The target was a DUF2294 family protein from Paenibacillaceae.

Target sequence: MPMTPGKFKQEVLKHYNDINKKIFNTGVKRQDLEWVGNKLLFISINARLPLLKILDEHDPEVITRVHKVLHDRVKEELKEMLESIFDLRVAAILKDYDVMTEYSGTIVILERDVQEYLKDTPEL

Starting nanobody (VHH) binder, numbered sequentially rather than by an antibody scheme: QVQLQESGGGLVQPGGSLRLSCAASGTILSGYRTGWYRQAPGKERELVASIGPRGRTDYAESVEGRFTISRDNVKNTLYLQMNSLKPEDTAMYYCRDYNSNSWGQGTQVTVSS

In silico complex, binder last:
Amino acid sequence: MPMTPGKFKQEVLKHYNDINKKIFNTGVKRQDLEWVGNKLLFISINARLPLLKILDEHDPEVITRVHKVLHDRVKEELKEMLESIFDLRVAAILKDYDVMTEYSGTIVILERDVQEYLKDTPEL
Amino acid sequence: QVQLQESGGGLVQPGGSLRLSCAASGTILSGYRTGWYRQAPGKERELVASIGPRGRTDYAESVEGRFTISRDNVKNTLYLQMNSLKPEDTAMYYCRDYNSNSWGQGTQVTVSS
Repeated sequence: MPMTPGKFKQEVLKHYNDINKKIFNTGVKRQDLEWVGNKLLFISINARLPLLKILDEHDPEVITRVHKVLHDRVKEELKEMLESIFDLRVAAILKDYDVMTEYSGTIVILERDVQEYLKDTPEL
Repeated sequence: QVQLQESGGGLVQPGGSLRLSCAASGTILSGYRTGWYRQAPGKERELVASIGPRGRTDYAESVEGRFTISRDNVKNTLYLQMNSLKPEDTAMYYCRDYNSNSWGQGTQVTVSS
């Protein structure tokens, strides 16, 4: 039995939260996953690391570089998870973070439509 | 809770064949990558074969051409057909569900004359 859209969302969000917990030492809040065509849309609230709040006041350029590294690591882990566990094919990942509201937005662009991956298609 | 139960191991002569089975509950094997690993005494656990939800397979170089991974979606069971067995294939074989990172208890395969 192929996976339902609801189960797919549930399991992908579980892994997304685990990736954020691994990289930022805390999970995400109010996570949501939607999709349109070949795009997965992750929206969540990610609390800033306390250390990064302190450093922002002292050396903003260091914080910018640290965020870049952490975001790149999230993209790498997210791609690996989607391709390894679910056999998706990832073409690109776009990610941004709004420091003031702590919203995180991530767009995963797939090589095919999400519905193509979720079809009720018999196994070979 | 995900549970994986391996079976089908045993003692076999070189050149023989065995078919391992892994019955799953608490997960849908066709929804995720699943696979077989093995661990010989004194060695690290290694990938033998895996199969993704769309049927893409990966095999270790040492077993390619001799082993075949497959899945029965109706029975929710993963299989490993092992042909042309060699003494070097002697190991405990484990089933893995990648989504939950769950493992079975293992089934012993022993290849000796």

All structures and binding effects described here came from computation, not from measurement.

In trial 1, the binder carrying P53S was predicted to fall far short of its parent, the starting design. Pro53, in the binder's CDR2 loop, had rested against target Phe86 and Asp87, whereas the serine variant could not be placed reliably on the target. Serine is small, polar and more flexible than proline, so the loss of a nonpolar surface beside Phe86 was a plausible cause. The mutation was dropped.

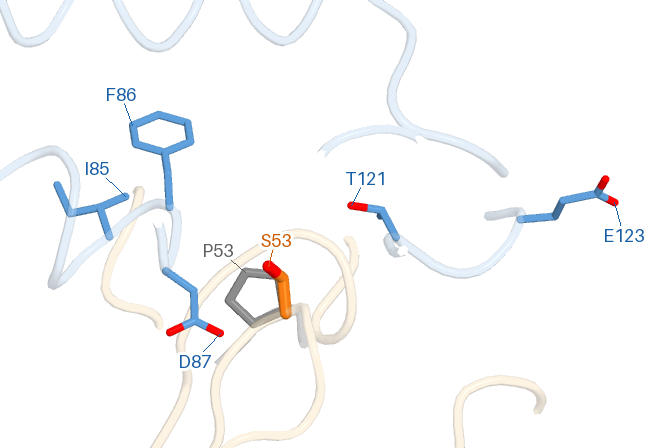
P53S near target Ile85, Phe86 and Asp87, with the old side chain in gray, the new one in orange and target residues in blue. These views use one predicted model apiece and draw its polar contacts as dashes; only those that persist from model to model count as bonds in the text.

In trial 2, the complex bearing P53S/N99S was likely much looser than the parent's. Asn99, in the binder's CDR3, had hydrogen-bonded to target Glu11 and His15 and touched Ile85. The shorter serine might not have reached these partners, but no dependable binding arrangement emerged. Since P53S had been damaging alone, the effect of N99S remained unknown.

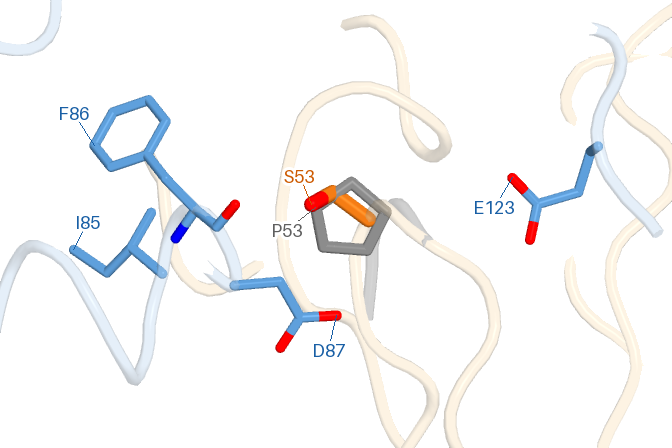
P53S overlaid on the parent's pose, with target Ile85, Phe86, Asp87 and Glu123.

The predicted effect of G31D/R33S on affinity, in trial 3, was strongly detrimental. In the binder's CDR1, Gly31 had only grazed the target, while Arg33 had lain along target Ser84 and Ile85, hydrogen-bonded to their backbone and formed a salt bridge with Asp87. The variant had no well-defined position. Removing a positive charge and adding a negative one may have suited this acidic site poorly, though neither mutation was tested alone.

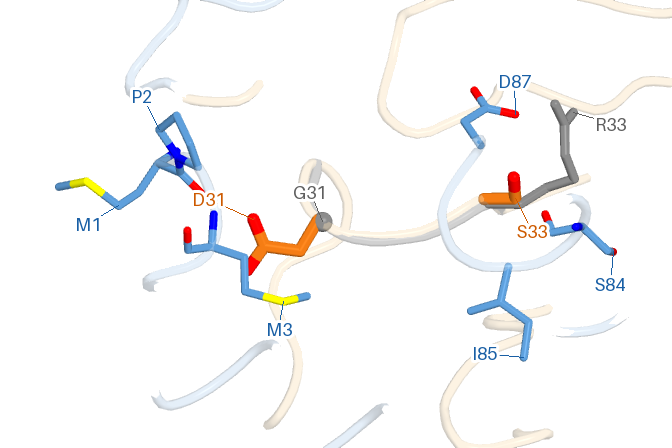
G31D/R33S overlaid on the parent's pose, with target Met3, Ser84, Ile85 and Asp87.

In trial 4, the computed consequence of Y32F/G52I was greatly weakened binding. Binder Tyr32 had nestled among target Met3, Glu11, Ile85 and Phe86, and binder Gly52 had just brushed Asp87. One mutation removed a hydroxyl, and the other put a branched side chain where there had been none. The modelled complex was too uncertain to show which mattered.

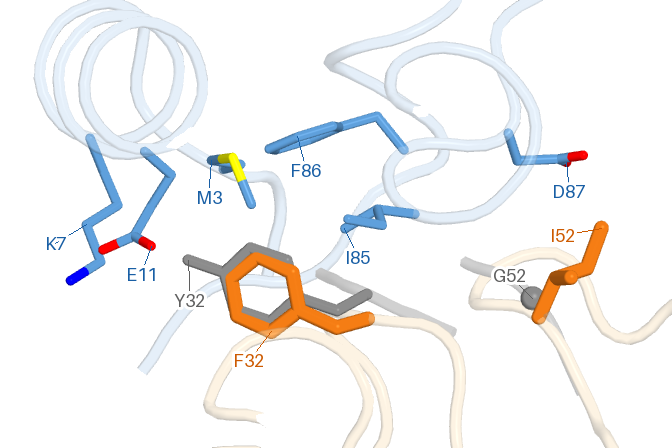
Y32F/G52I with target Met3, Glu11, Ile85, Phe86 and Asp87.

Y32S/R54L, in trial 5, was expected to weaken binding severely. Binder Arg54 had lain against target Asp87 and Tyr117, hydrogen-bonding to Asp87 through its own backbone and to the backbone of Tyr117 through its side chain. Leucine has no polar tip, and serine at binder position 32 could hardly replace an aromatic ring. Either loss might have explained why no convincing complex formed.

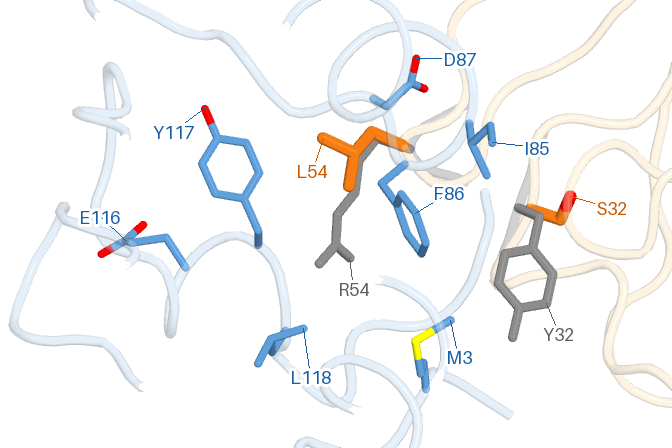
Y32S/R54L overlaid on the parent's pose, with target Met3, Phe86, Asp87 and Tyr117.

In trial 6, the binder carrying N99L was predicted to underperform the parent by a wide margin. Leucine is close to asparagine in size, but its side chain cannot hydrogen-bond to target Glu11 or His15. The variant found no settled placement, which suggested that the polar amide mattered more here than nonpolar contact with target Ile85.

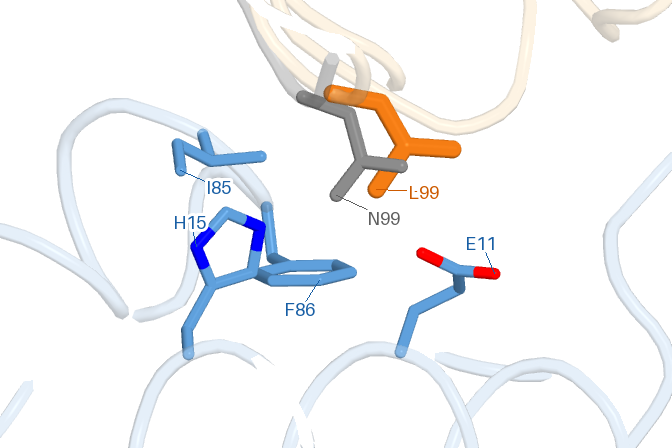
N99L overlaid on the parent's pose, with target Glu11, His15, Ile85 and Phe86.

In trial 7, the complex bearing Y32F/G52Y was predicted to be tighter than the parent's. Binder Phe32 kept the ring contacts with target Met3, Glu11, Ile85 and Phe86, and the new Tyr52 leaned on target Asp87. Nearby, binder Arg33 gave up its salt bridge to Asp87 and moved its hydrogen bond from the backbone of target Ser84 to the side chain.

Because trial 4 had also included Y32F, the difference between those variants lay at position 52. A flat ring may have fitted where isoleucine, which branches close to the backbone, did not. Whether Y32F itself helped was unresolved. Both mutations were carried forward in the new parent.

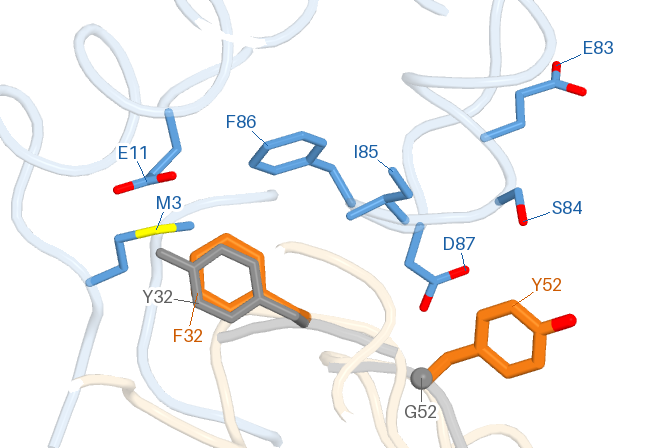
Y32F/G52Y with target Met3, Glu11, Ser84, Ile85, Phe86 and Asp87.

The modelled effect of R33G/P53A on affinity, in trial 8, was highly unfavorable. In the parent, Arg33 had held target Ser84 and Ile85, while Pro53 had touched target Phe86 and Asp87 and made a backbone hydrogen bond to Thr121. Both mutations trimmed contact surface and probably loosened the loops, and the variant lacked a reliable binding geometry.

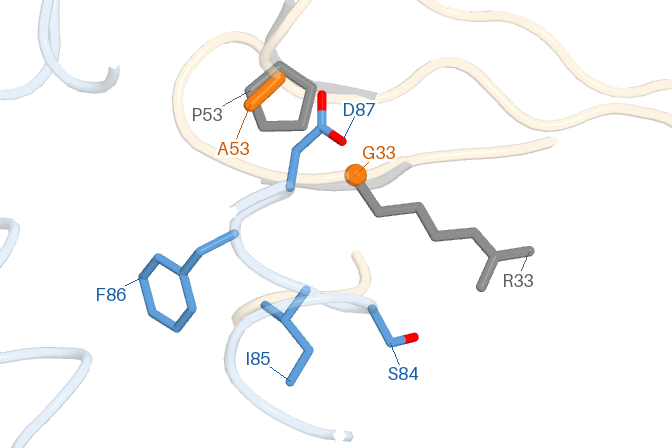
R33G/P53A overlaid on the parent's pose, with target Ser84, Ile85, Phe86 and Asp87.

In trial 9, the predicted consequence of R33G alone was much weaker binding. Again the binder could not be positioned with any certainty. Glycine could in principle have kept the backbone-to-backbone hydrogen bond with target Ile85, but not the side-chain packing or the bond to Ser84. Binder Arg33 therefore appeared important even without its original salt bridge.

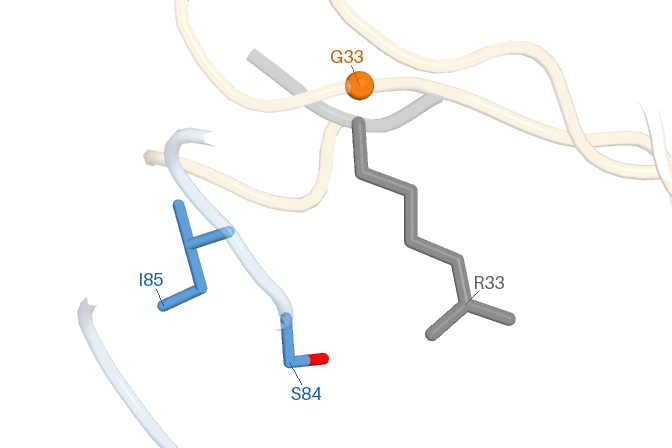
R33G overlaid on the parent's pose, with target Ser84 and Ile85.

P53V, in trial 10, was expected to improve binding. Valine preserved the contacts with target Phe86 and Asp87 and lay against Thr121, in place of the earlier backbone hydrogen bond. Its neighbor, binder Arg54, gained a salt bridge with Asp87 and hydrogen bonds to the backbone of Phe86 and Asp87. Set beside the serine result, this suggested that position 53 needed nonpolar bulk rather than proline itself, and that removing the ring let Arg54 settle more favorably. This variant became the parent.

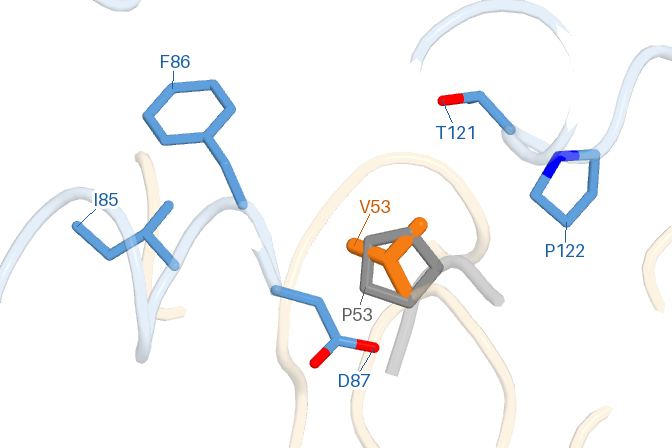
P53V with target Phe86, Asp87, Thr121 and Pro122.

In trial 11, the binder carrying R33L/R54L was predicted to bind far less well than the parent. Binder Arg54 had by then spanned target Phe86, Asp87, Tyr117 and Asp120, and binder Arg33 had still bonded to Ser84. Leucines could mimic the arginines' hydrocarbon stems but not their charged, hydrogen-bonding ends. That probably explained the absence of a credible complex, although the cost could not be divided between the two positions.

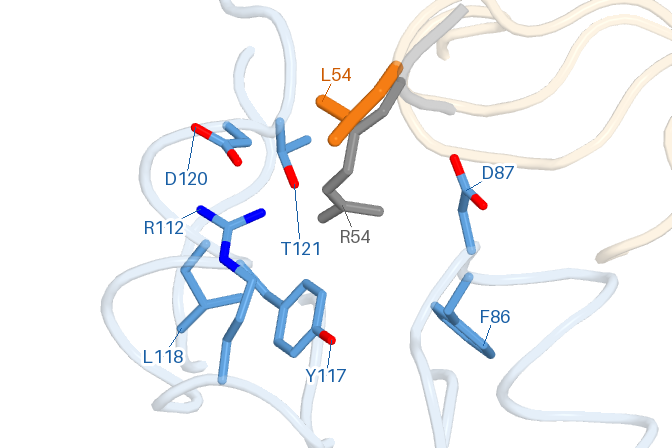
R54L overlaid on the parent's pose, with target Phe86, Asp87, Tyr117 and Asp120.

In trial 12, the modelled complex bearing R56A was likely much looser than the parent's. Arg56, in the binder's CDR2, had formed a salt bridge with target Asp87, and alanine made no lasting contact. The salt bridge from binder Arg54 to the same aspartate apparently did not make this one redundant.

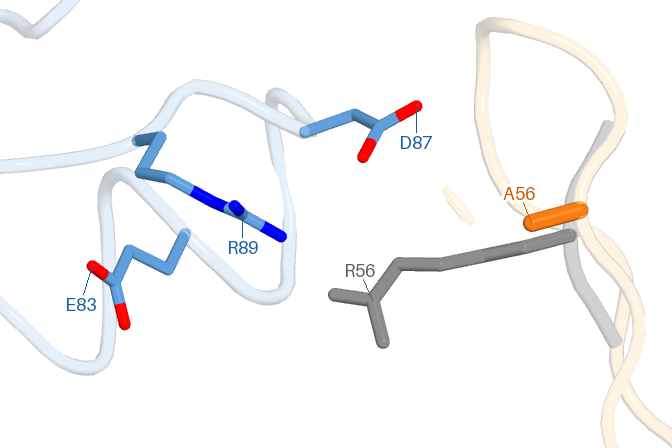
R56A with target Glu83, Asp87 and Arg89.

The computed effect of S30E on affinity, in trial 13, was sharply detrimental. In this parent, Ser30 of CDR1 had sat against target Pro122. Glutamate instead hydrogen-bonded to the backbone of target Met1, and binder Arg33 lost its packing against Ile85. These changes did not readily explain so large a drop, though added negative charge near target Glu123 may have contributed.

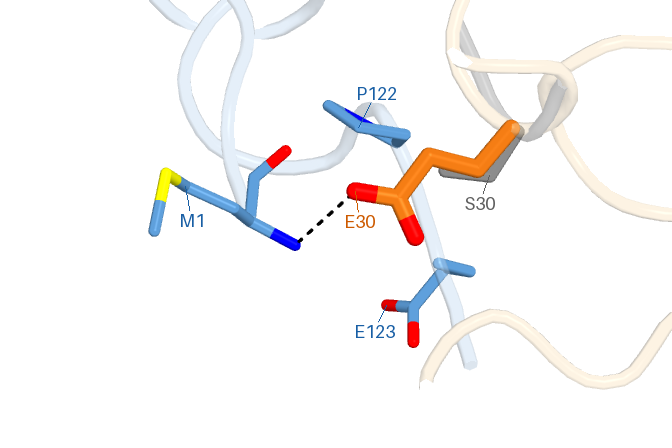
S30E with target Met1, Pro122 and Glu123.

In trial 14, the expected consequence of R56K/Y98F was weakened binding. Binder Lys56 kept the positive charge but did not sustain the salt bridge with target Asp87. Binder residue 98 stayed at the fringe, with phenylalanine skimming target His15 as well as Ser84 and Ile85. The lost bridge was the likelier cause, perhaps because lysine lacks arginine's reach and broad charged group, but the mutations were not separated.

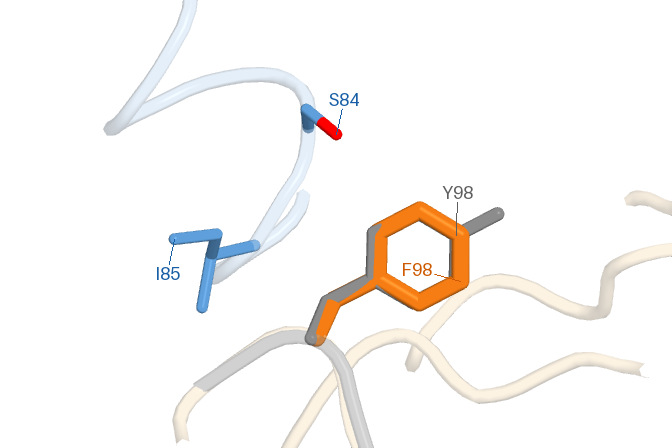
Y98F with target Ser84 and Ile85.

R56N, in trial 15, was expected to weaken binding. The short, neutral asparagine lost the salt bridge to target Asp87 and found no stable partner, while binder Arg54 slipped away from target Asp120. The penalty was smaller than with alanine, for reasons the contacts did not reveal. Every replacement at position 56 had lost the same bridge, and the parent kept its arginine.

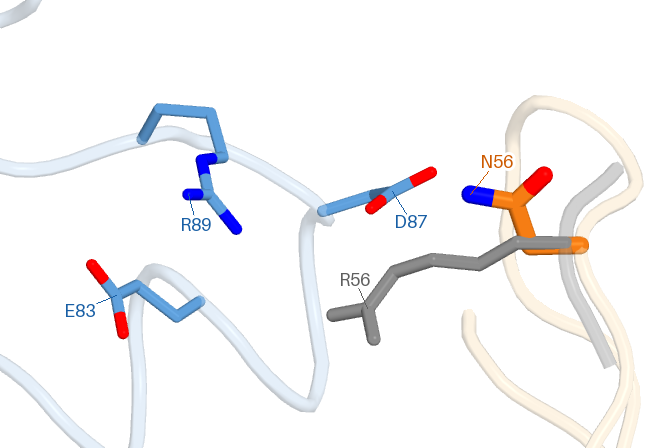
R56N with target Glu83, Asp87 and Arg89.

In trial 16, the binder carrying N99Y was predicted to lag far behind the parent. No trustworthy placement was found. Tyrosine can form hydrogen bonds, but its hydroxyl sits at the end of a long, rigid ring and probably could not reproduce asparagine's close fit with target Glu11 and His15.

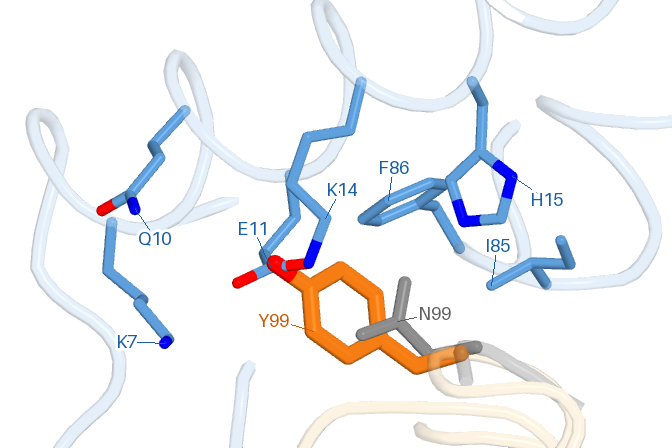
N99Y overlaid on the parent's pose, with target Glu11, Lys14, His15 and Ile85.

In trial 17, the complex bearing N99V was computed to be far looser than the parent's. Valine is compact but offered no side-chain hydrogen bonds to target Glu11 or His15, and the binding mode became uncertain. Together with leucine and tyrosine, it pointed to a need for both modest size and polarity at binder position 99.

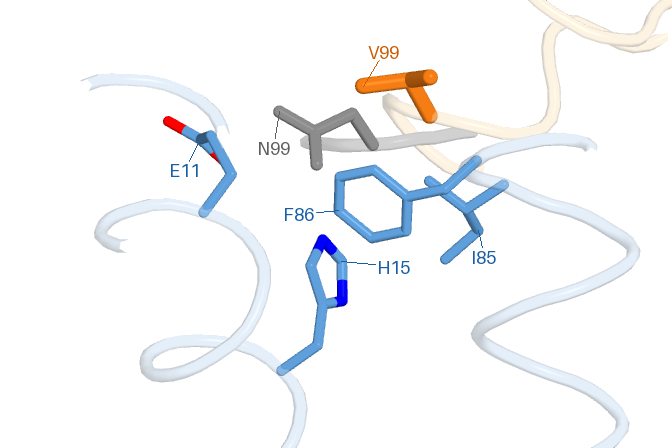
N99V with target Glu11, His15, Ile85 and Phe86.

The predicted effect of G31Y on affinity, in trial 18, was beneficial. Binder Gly31 had made only glancing contact with target Met3 and Ile85. Tyrosine lay against target Pro2 and Met3 and hydrogen-bonded to the backbone of Met1 and Pro2, and binder Arg54 gained a salt bridge with target Asp120. The ring and hydroxyl seemed well suited to the target's N-terminus, which offered nonpolar side chains beside available backbone groups. The mutation was carried into the parent.

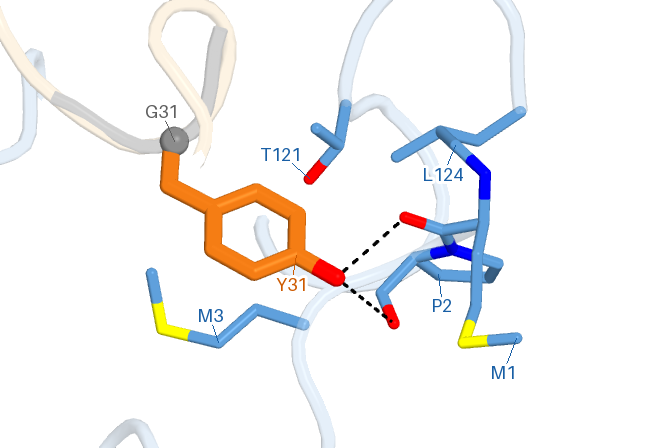
G31Y with target Met1, Pro2, Met3, Thr121 and Leu124.

In trial 19, the modelled consequence of Y31I was weaker binding. Binder Ile31 touched target Met3 and Thr121 but lost the packing against Pro2 and the hydrogen bonds to the N-terminal backbone. Nonpolar bulk alone apparently did not substitute for tyrosine's reach and hydroxyl, so Tyr31 stayed.

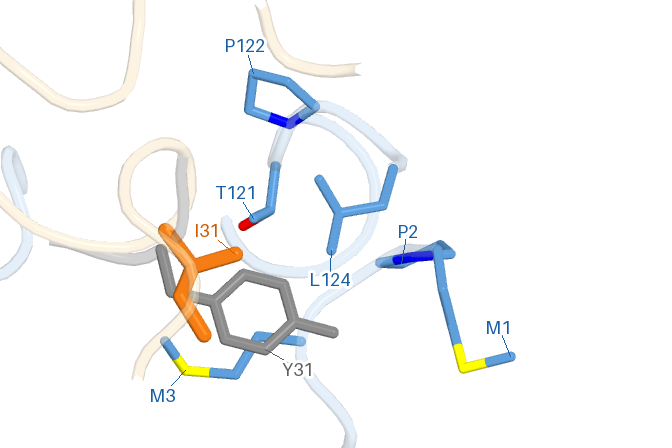
Y31I with target Met1, Pro2, Met3 and Thr121.

The best design overall was that of trial 18, carrying G31Y/Y32F/G52Y/P53V. It was predicted to bind far better than the starting nanobody, and its interface was modelled with confidence.

Final sequence: QVQLQESGGGLVQPGGSLRLSCAASGTILSYFRTGWYRQAPGKERELVASIYVRGRTDYAESVEGRFTISRDNVKNTLYLQMNSLKPEDTAMYYCRDYNSNSWGQGTQVTVSS

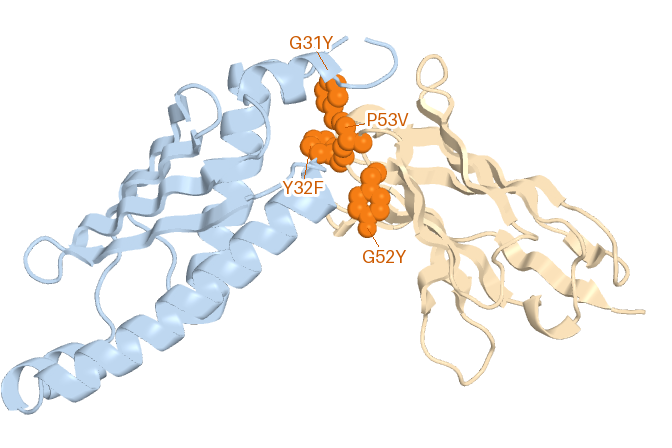
The whole final complex, with the target in pale blue, the binder in pale orange and the side chains that differ from the start as orange spheres.

Taken together, the predictions favored a binder centered on the target's Ser84 to Asp87 stretch, with arginines at binder positions 33, 54 and 56. Arg33 held target Ser84 and Ile85, Arg56 paired with Asp87, and Arg54 linked Asp87 to Tyr117 and Asp120, although Arg54 was only ever replaced alongside another residue. Binder Arg54 and Arg56 lay near target Arg112 and Arg89, respectively, so more positive charge would not necessarily help.

Around these arginines, the predictions favored tyrosine at binder position 31 for the target's N-terminus, an aromatic ring at 32 among target Met3, Ile85 and Phe86, and tyrosine at 52 against target Ser84 and Asp87. They also favored a compact nonpolar residue, preferably valine, at 53 beside target Phe86, and asparagine at 99 for target Glu11 and His15. They argued against shortening or neutralizing the arginines, and against glutamate at 30, isoleucine at 52, serine at 53, and nonpolar or bulky side chains at 99.